Client: How does an antibody grip a surface where acidic side chains lie among small hydrophobic patches? My target is the biotinylated protein TB7.3 from Mycobacterium tuberculosis.

Target sequence: AEDVRAEIVASVLEVVVNEGDQIDKGDVVVLLESMKMEIPVLAEAAGTVSKVAVSVGDVIQAGDLIAVIS

Starting antibody Fv: VH: EVQLVQSGAEVKKPGASVKVSCKASGYRFAFYKMHWVRQAPGQGLEWIGYIMPYTGETTYARKFQGRVTMTADTSTSTVYMELSSLRSEDTAVYYCARGDYRLNRAFAYWGQGTLVTVSS VL: DVQVTQSPSSLSASVGDRVTITCRSSQSLTNSFGKKSLSWYLHKPGKAPQLLIYEASNRASGVPDRFSGSGSGTDFTLTISSLQPEDFATYYCQQGYSSPFTFGQGTKVEIK

Folding the sequences together gives this model.
């Protein structure tokens, strides 16, 4: 399983996946905004999205859980 | 509004290559896979593969492995599909289609299609 | 690879008829969360395919409610409750479970 966590303070612009989705390594999970830059957060392994912990508009901190891929 | 606009029809001889373009607008191009699907005359729809534009990563159906190359240009929001070593059975209408995980990999958005004719 | 097979290959029907098309996959299309990766498309000559149903039973935006989908596991059905003249077309099922994302061979619906 892979915990996808924020690496910086950012707001969530878009949640690209739903729980239950089958995804591949390198797929975009969420799109974040930090310092007026759009920053994609990518899956590092293939799997099923077992949890989505964020919603559009959330402000998240480094270390916060974004999603779990099993 | 999501739009996918493809390049025009092509006529090629066997052994040549063809490169079809698909220009996207109305969404964040780099972050959604672009798929290619074709339909030969009298045949059904056949999935060719996809590209993830942000990373450039591709997955191709085994039938096309070694003959197809997909690339993306994020600055122009355009995906290209090149098919080499063309044969008469490659005559088909080629479509680009946007993947969407929220539709569980169904394709809601399609290009208008590009006819590629391979004749001797 | 996952294969999907449609039945029938073609049919003729009158306006107002109830039409049923089936799609059978070579393996279950249901994941551990209950999501069913089966979709249905309408395709007319000279047009791009049009998504009708996703996740086996959800109508895509703008699709009339006479179109419905059902099924689970390996067996799926598209139903047109009252066929209209604009419904003549070829219909395809497609599995989105694993690549290659295969399509059925198509079902041509002809209006009498």

Consultant: It has to cover the patches without burying charges that have no partner. All structures and outcomes here are computed predictions, not measurements. Numbering is sequential along each chain; binder residues are marked heavy or light, and all others are the target's.

Client: The first trial changes heavy glycine 99 to glutamine, at a CDR-H3 position with no stable target contact. Could that boost binding?

Consultant: No, predicted binding stays level. Glutamine finds no lasting partner either, which probably explains it. The starting design remains the current lead.

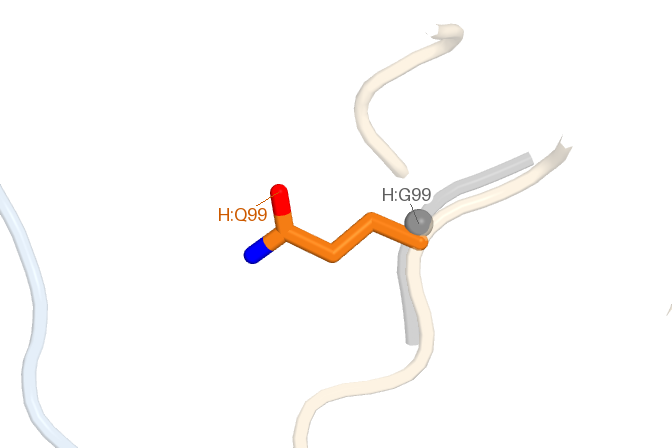
Heavy glycine 99 to glutamine, with the old residue gray and the new orange; target residues, blue in close-ups, are too distant to appear. Each close-up shows one of several predicted models, with close polar atoms joined by dashes; the text follows the consensus of the predictions, so the two can differ.

Client: Heavy Tyr54 rests on Pro40 and Leu42, while heavy Arg102 pairs with Glu14 and touches Asn18. Would heavy tyrosine 54 to isoleucine plus heavy arginine 102 to glutamine disrupt binding?

Consultant: No, modelled binding looks undisturbed, and the current lead stays. Isoleucine covers the same patch, while glutamine only grazes Asn18 and Asp21. The lost salt bridge may be dispensable, or offset by new contacts elsewhere.

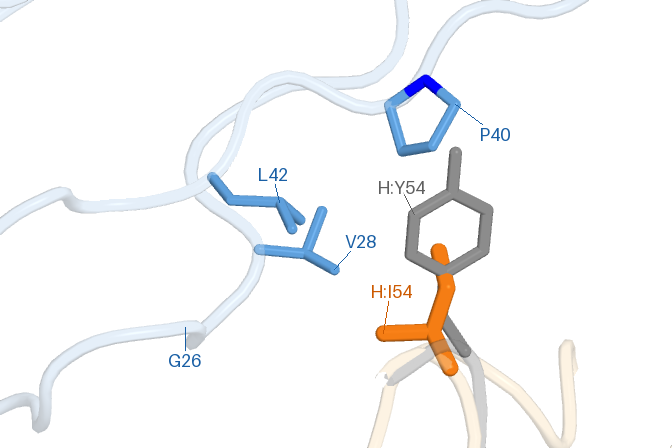
Heavy tyrosine 54 to isoleucine, near target Val28, Pro40 and Leu42.

Client: Light Phe33, in CDR-L1, lies against Gly20, Thr48 and Ser50. Estimate whether light phenylalanine 33 to asparagine improves, impairs or maintains binding.

Consultant: It is predicted to impair binding and is dropped. Asparagine keeps Gly20 and hydrogen-bonds to the Val49 backbone, but leaves Thr48 and Ser50. That bond apparently cannot replace broad nonpolar coverage.

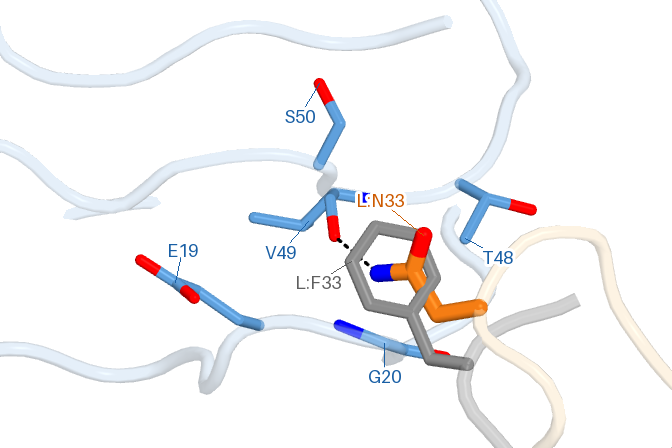
Light phenylalanine 33 to asparagine, near target Gly20, Thr48, Val49 and Ser50.

Client: Heavy Arg28 forms salt bridges with Glu14 and Glu38 and touches Leu31; heavy Arg102 meets Glu14 and Asn18. Would you expect heavy arginine 28 to histidine plus heavy arginine 102 to leucine to destabilise the complex?

Consultant: Yes, the modelled complex is destabilised, so neither is kept. Histidine retains only Leu31, and leucine lies along Val16, Val17 and Asn18. Leaving Glu14 without either positive partner may be the cost, though the mutations cannot be judged separately.

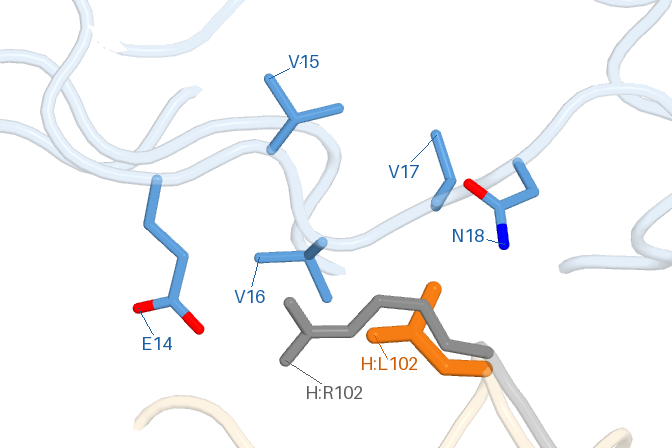
Heavy arginine 102 to leucine, beside target Glu14 through Asn18.

Client: Does heavy arginine 28 to asparagine alone, at that CDR-H1 contact with Glu14, Glu38 and Leu31, improve binding?

Consultant: No, the prediction is roughly neutral, and the current lead stands. Asparagine merely brushes Glu14 and Leu31. Heavy Arg102 still pairs with Glu14, which may cushion the loss.

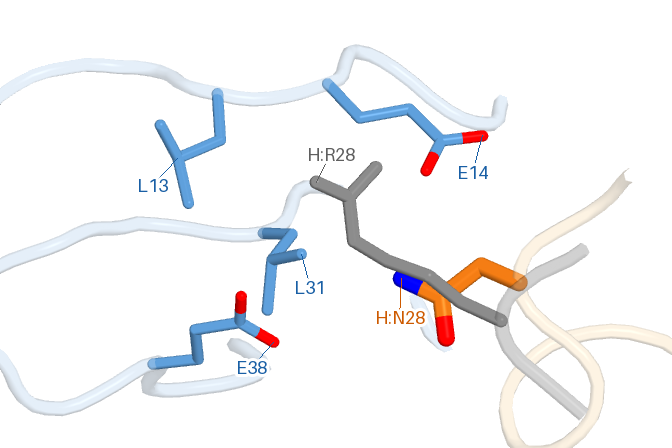
Heavy arginine 28 to asparagine, near target Glu14, Leu31 and Glu38.

Client: Heavy Tyr101 covers Val16 and Val17 and hydrogen-bonds to Asp27; light Phe33 covers Gly20, Thr48 and Ser50. Could heavy tyrosine 101 to lysine plus light phenylalanine 33 to isoleucine boost binding?

Consultant: No, computed binding stays level, and neither carries forward. Lysine pairs with Glu14 and touches Val16, while isoleucine sits on Glu19, Gly20 and Ser50. The salt bridge may offset lost tyrosine contacts, with isoleucine preserving nonpolar coverage.

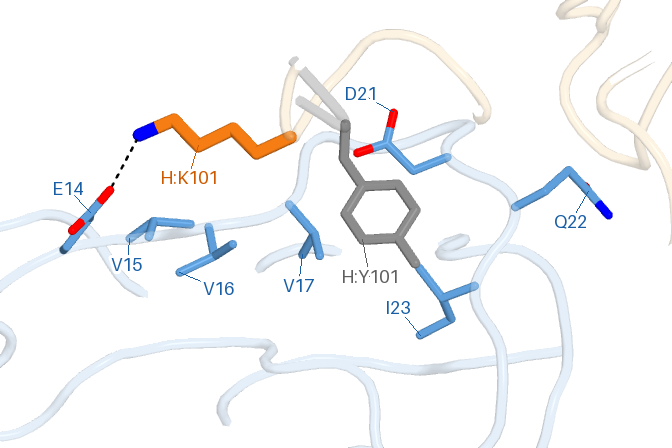
Heavy tyrosine 101 to lysine, near target Glu14, Val16 and Val17.

Client: Heavy Lys33, in CDR-H1, forms salt bridges with Asp24 and Asp27. Would heavy lysine 33 to asparagine disrupt binding?

Consultant: Yes, predicted binding is disrupted, so lysine stays. Asparagine offers only a hydrogen bond to Asp27, and heavy Tyr50 loses its bond to Asp24. These neighbouring acids seem to need a positive charge.

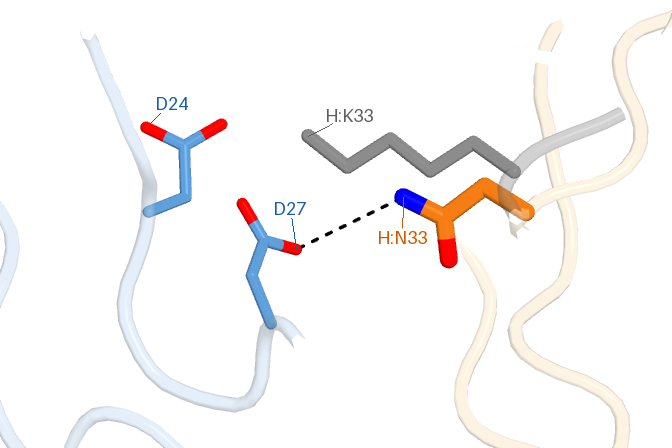
Heavy lysine 33 to asparagine, beside target Asp24 and Asp27.

Client: Heavy Tyr54 meets Pro40 and Leu42, and light Phe33 meets Gly20, Thr48 and Ser50. What is your estimate for heavy tyrosine 54 to asparagine plus light phenylalanine 33 to tyrosine?

Consultant: The pair is expected to impair binding and is set aside. The modelled arrangement is too uncertain for contacts to explain why, or which mutation is responsible.

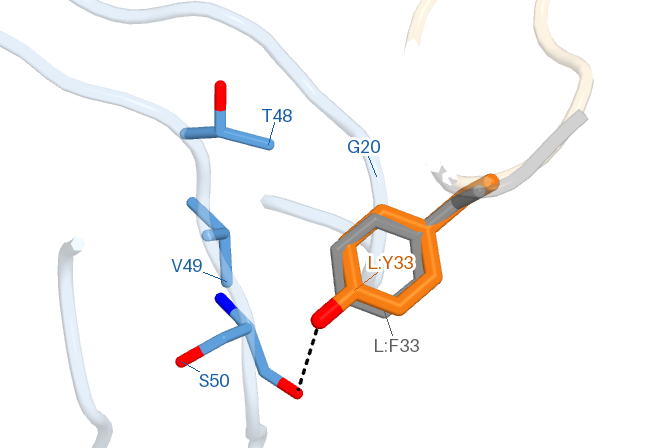
Light phenylalanine 33 to tyrosine, with target Gly20, Thr48, Val49 and Ser50.

Client: Heavy Tyr101 contacts Val16, Val17 and Asp27, while heavy Leu103 has no consistent partner. Would heavy tyrosine 101 to arginine plus heavy leucine 103 to methionine destabilise the complex?

Consultant: No, the complex is predicted to be stabilised, and this becomes the current lead. Arginine forms a salt bridge with Glu14; methionine makes no stable contact. Added positive charge plausibly suits this acidic surface, but the credit belongs to the pair.

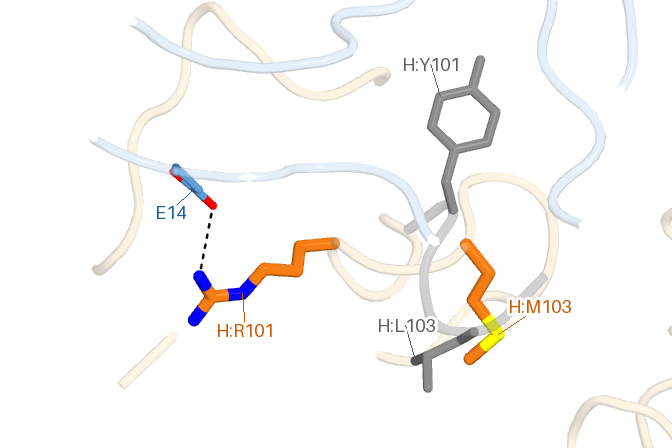
Heavy tyrosine 101 to arginine and heavy leucine 103 to methionine, with target Glu14 and the old binder overlaid on the new pose.

Client: Heavy Arg102 now touches just Asn18. Light Tyr97, in CDR-L3, leans on Gln22 and bonds to it through its own backbone. Does heavy arginine 102 to proline plus light tyrosine 97 to tryptophan improve binding?

Consultant: Yes, predicted binding improves, and both join the current lead. Tryptophan keeps the Gln22 contacts and proline settles on Val16. Heavy Arg101 switches from Glu14 to Asp21, and heavy Met103 reaches Val16 and Val17. Proline may favour a better-fitting loop shape, although tryptophan could also contribute.

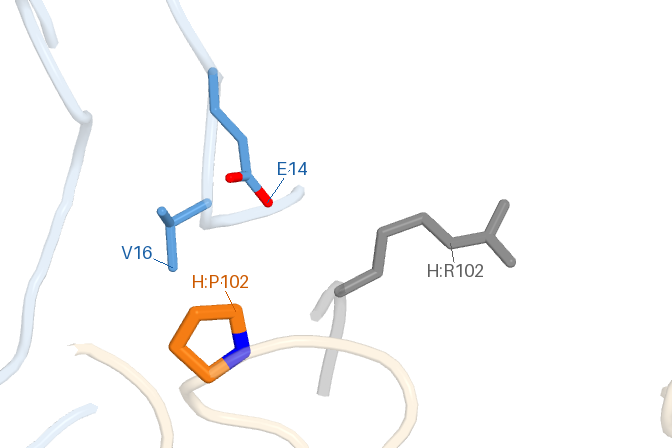
Heavy arginine 102 to proline, with target Glu14 and Val16 and the old binder overlaid on the new pose.

Client: Light Ser32, in CDR-L1, has no lasting contact with the target. Could light serine 32 to aspartate boost binding?

Consultant: Yes, it boosts computed binding and enters the current lead. Aspartate has no stable target partner either, so the contacts do not explain the gain.

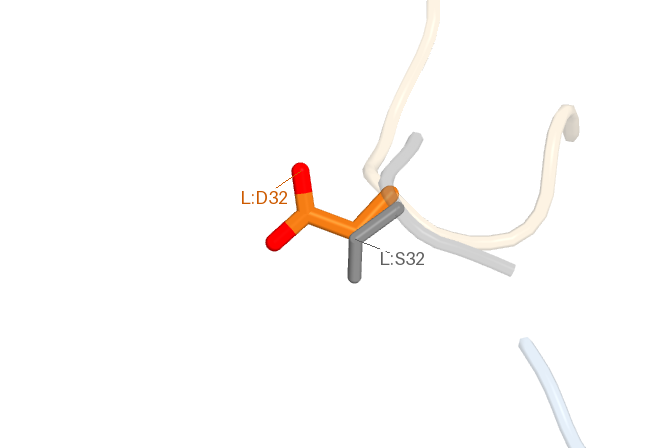
Light serine 32 to aspartate, with no target residue near enough to draw.

Client: Heavy Tyr54 still covers Pro40 and Leu42, and light Asn31 hydrogen-bonds to the Gly20 backbone. Would heavy tyrosine 54 to tryptophan plus light asparagine 31 to histidine disrupt binding?

Consultant: Yes, predicted binding is severely disrupted, and both are discarded. Tryptophan covers the same patch, but histidine loses the backbone bond, and heavy Arg101 parts from Asp21. Extra bulk at either position may shift the whole fit.

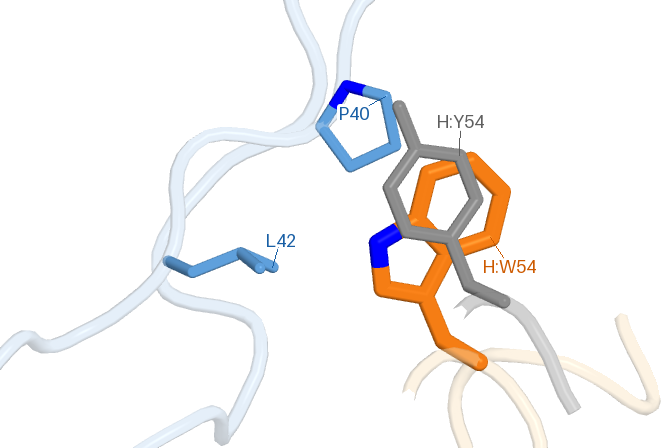
Heavy tyrosine 54 to tryptophan, beside target Pro40 and Leu42.

Client: Light Trp97 holds Gln22 by packing and a backbone hydrogen bond. Estimate the effect of light tryptophan 97 to leucine.

Consultant: It is expected to maintain binding, and the current lead keeps tryptophan. Leucine still touches Gln22 without the bond, while light Asn31 gains one to Gln22. A large ring seems unnecessary here.

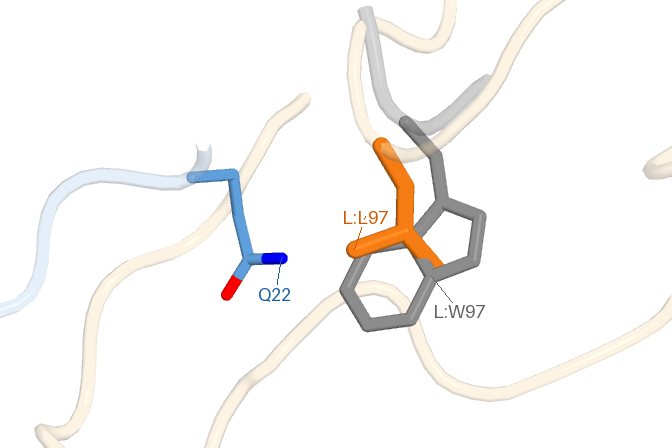
Light tryptophan 97 to leucine, beside target Gln22.

Client: Heavy Met103 now nestles against Val16, Val17, Ile23 and Asp27. Would you expect heavy methionine 103 to asparagine to destabilise the complex?

Consultant: No, modelled stability stays about the same, and methionine is retained. Asparagine touches Asp27 and hydrogen-bonds to the Val28 backbone. Together with new bonds to Gln22 elsewhere, that may repay the lost hydrophobic contact.

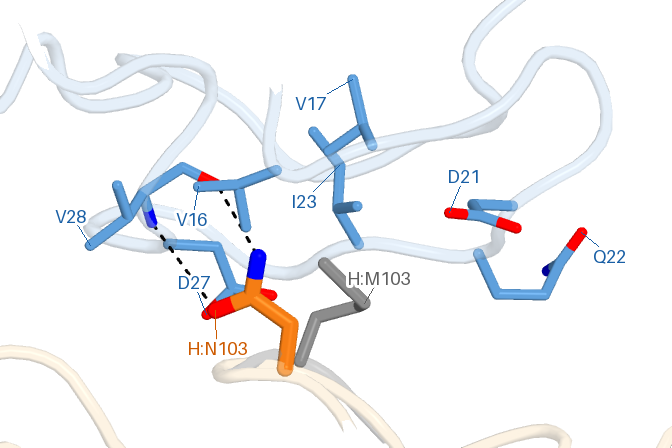
Heavy methionine 103 to asparagine, near target Val16, Val17, Ile23, Asp27 and Val28.

Client: Against that same patch, does heavy methionine 103 to tyrosine improve binding?

Consultant: No, it makes predicted binding worse and is dropped. Tyrosine keeps those contacts and adds hydrogen bonds to Asp21 and the Asn18 backbone. However, heavy Arg101 loses its bond to the Val16 backbone, and light Trp97 its bond to Gln22. The ring may gain contacts by displacing its neighbours.

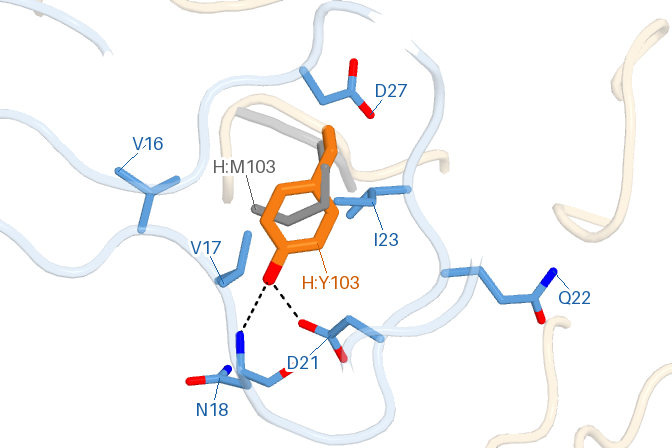
Heavy methionine 103 to tyrosine, near target Val16, Val17, Asn18, Asp21 and Ile23.

Client: Heavy Met52, in CDR-H2, only skims Gly26 and Val28. Could heavy methionine 52 to leucine boost binding?

Consultant: No, it reduces computed binding, so methionine stays. Leucine skims the same residues, but heavy Arg101 loses its Val16 bond and heavy Met103 leaves Val16 and Val17. The branched side chain may indirectly unsettle CDR-H3.

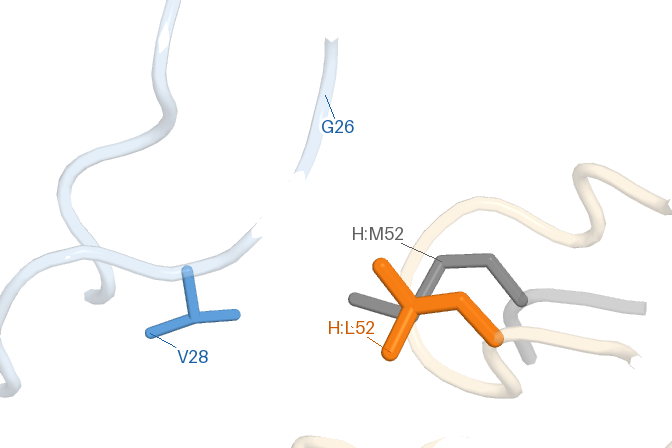
Heavy methionine 52 to leucine, near target Gly26 and Val28.

Client: Heavy Arg101 pairs with Asp21 and hydrogen-bonds to the Val16 backbone. Would heavy arginine 101 to leucine disrupt binding?

Consultant: Yes, modelled binding is disrupted, and arginine remains. Leucine hardly reaches Val16 and Asn18. It offers neither a charge nor a side-chain hydrogen bond, which probably accounts for the loss.

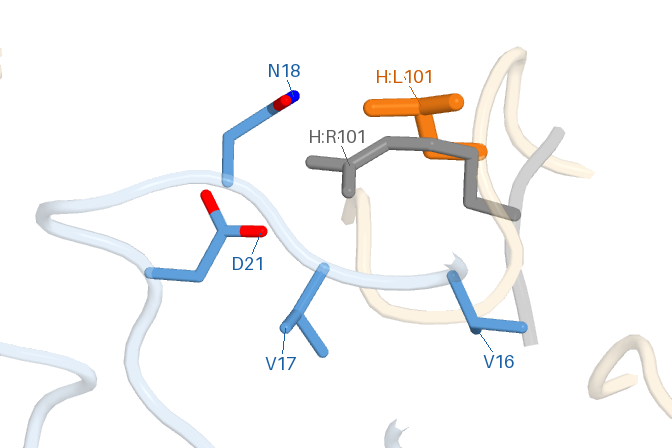
Heavy arginine 101 to leucine, near target Val16, Asn18 and Asp21.

Client: Heavy Phe31, in CDR-H1, sits on Val28, Leu31 and Pro40. Does heavy phenylalanine 31 to tyrosine improve binding?

Consultant: Yes, predicted binding improves slightly, making this the current lead. Tyrosine keeps the ring contacts and adds packing and a hydrogen bond with Glu38. Its hydroxyl seems to suit the acidic edge of this hydrophobic patch.

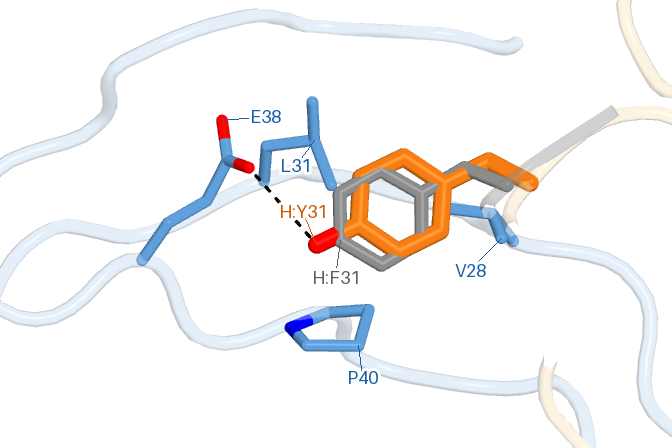
Heavy phenylalanine 31 to tyrosine, near target Val28, Leu31, Glu38 and Pro40.

Client: Which design is best overall?

Consultant: That one, which is predicted to bind far better than the start, with a confidently modelled interface. It carries heavy Tyr31, Arg101, Pro102 and Met103, plus light Asp32 and Trp97.

Final sequence: VH: EVQLVQSGAEVKKPGASVKVSCKASGYRFAYYKMHWVRQAPGQGLEWIGYIMPYTGETTYARKFQGRVTMTADTSTSTVYMELSSLRSEDTAVYYCARGDRPMNRAFAYWGQGTLVTVSS VL: DVQVTQSPSSLSASVGDRVTITCRSSQSLTNDFGKKSLSWYLHKPGKAPQLLIYEASNRASGVPDRFSGSGSGTDFTLTISSLQPEDFATYYCQQGWSSPFTFGQGTKVEIK

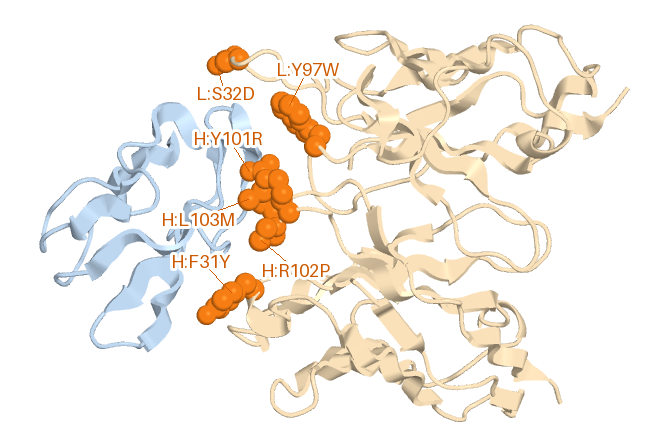
The final complex, with the target pale blue, the binder pale orange and side chains that differ from the start as orange spheres.

Client: So what does this target want from a binder?

Consultant: The predictions favour well-placed positive charges, especially heavy Lys33 against Asp24 and Asp27, and heavy Arg101 against Asp21. Heavy Arg28 also pairs with acids, but looks replaceable, at least while another arginine serves Glu14.

They also favour nonpolar coverage: heavy Tyr31 and Tyr54 around Pro40, heavy Pro102 and Met103 around Val16, and light Phe33 over Gly20, Thr48 and Ser50. Light Asn31 bonds to the Gly20 backbone, and light Trp97 holds Gln22. Leucine is tolerated at light 97 and asparagine at heavy 103, while light Asp32 helps for no visible reason.

They argue against neutral replacements for heavy Lys33 or Arg101, a small polar residue at light 33, tyrosine at heavy 103, leucine at heavy 52, and enlarging heavy 54 and light 31 together. New contacts look most useful when they leave the neighbouring ones intact.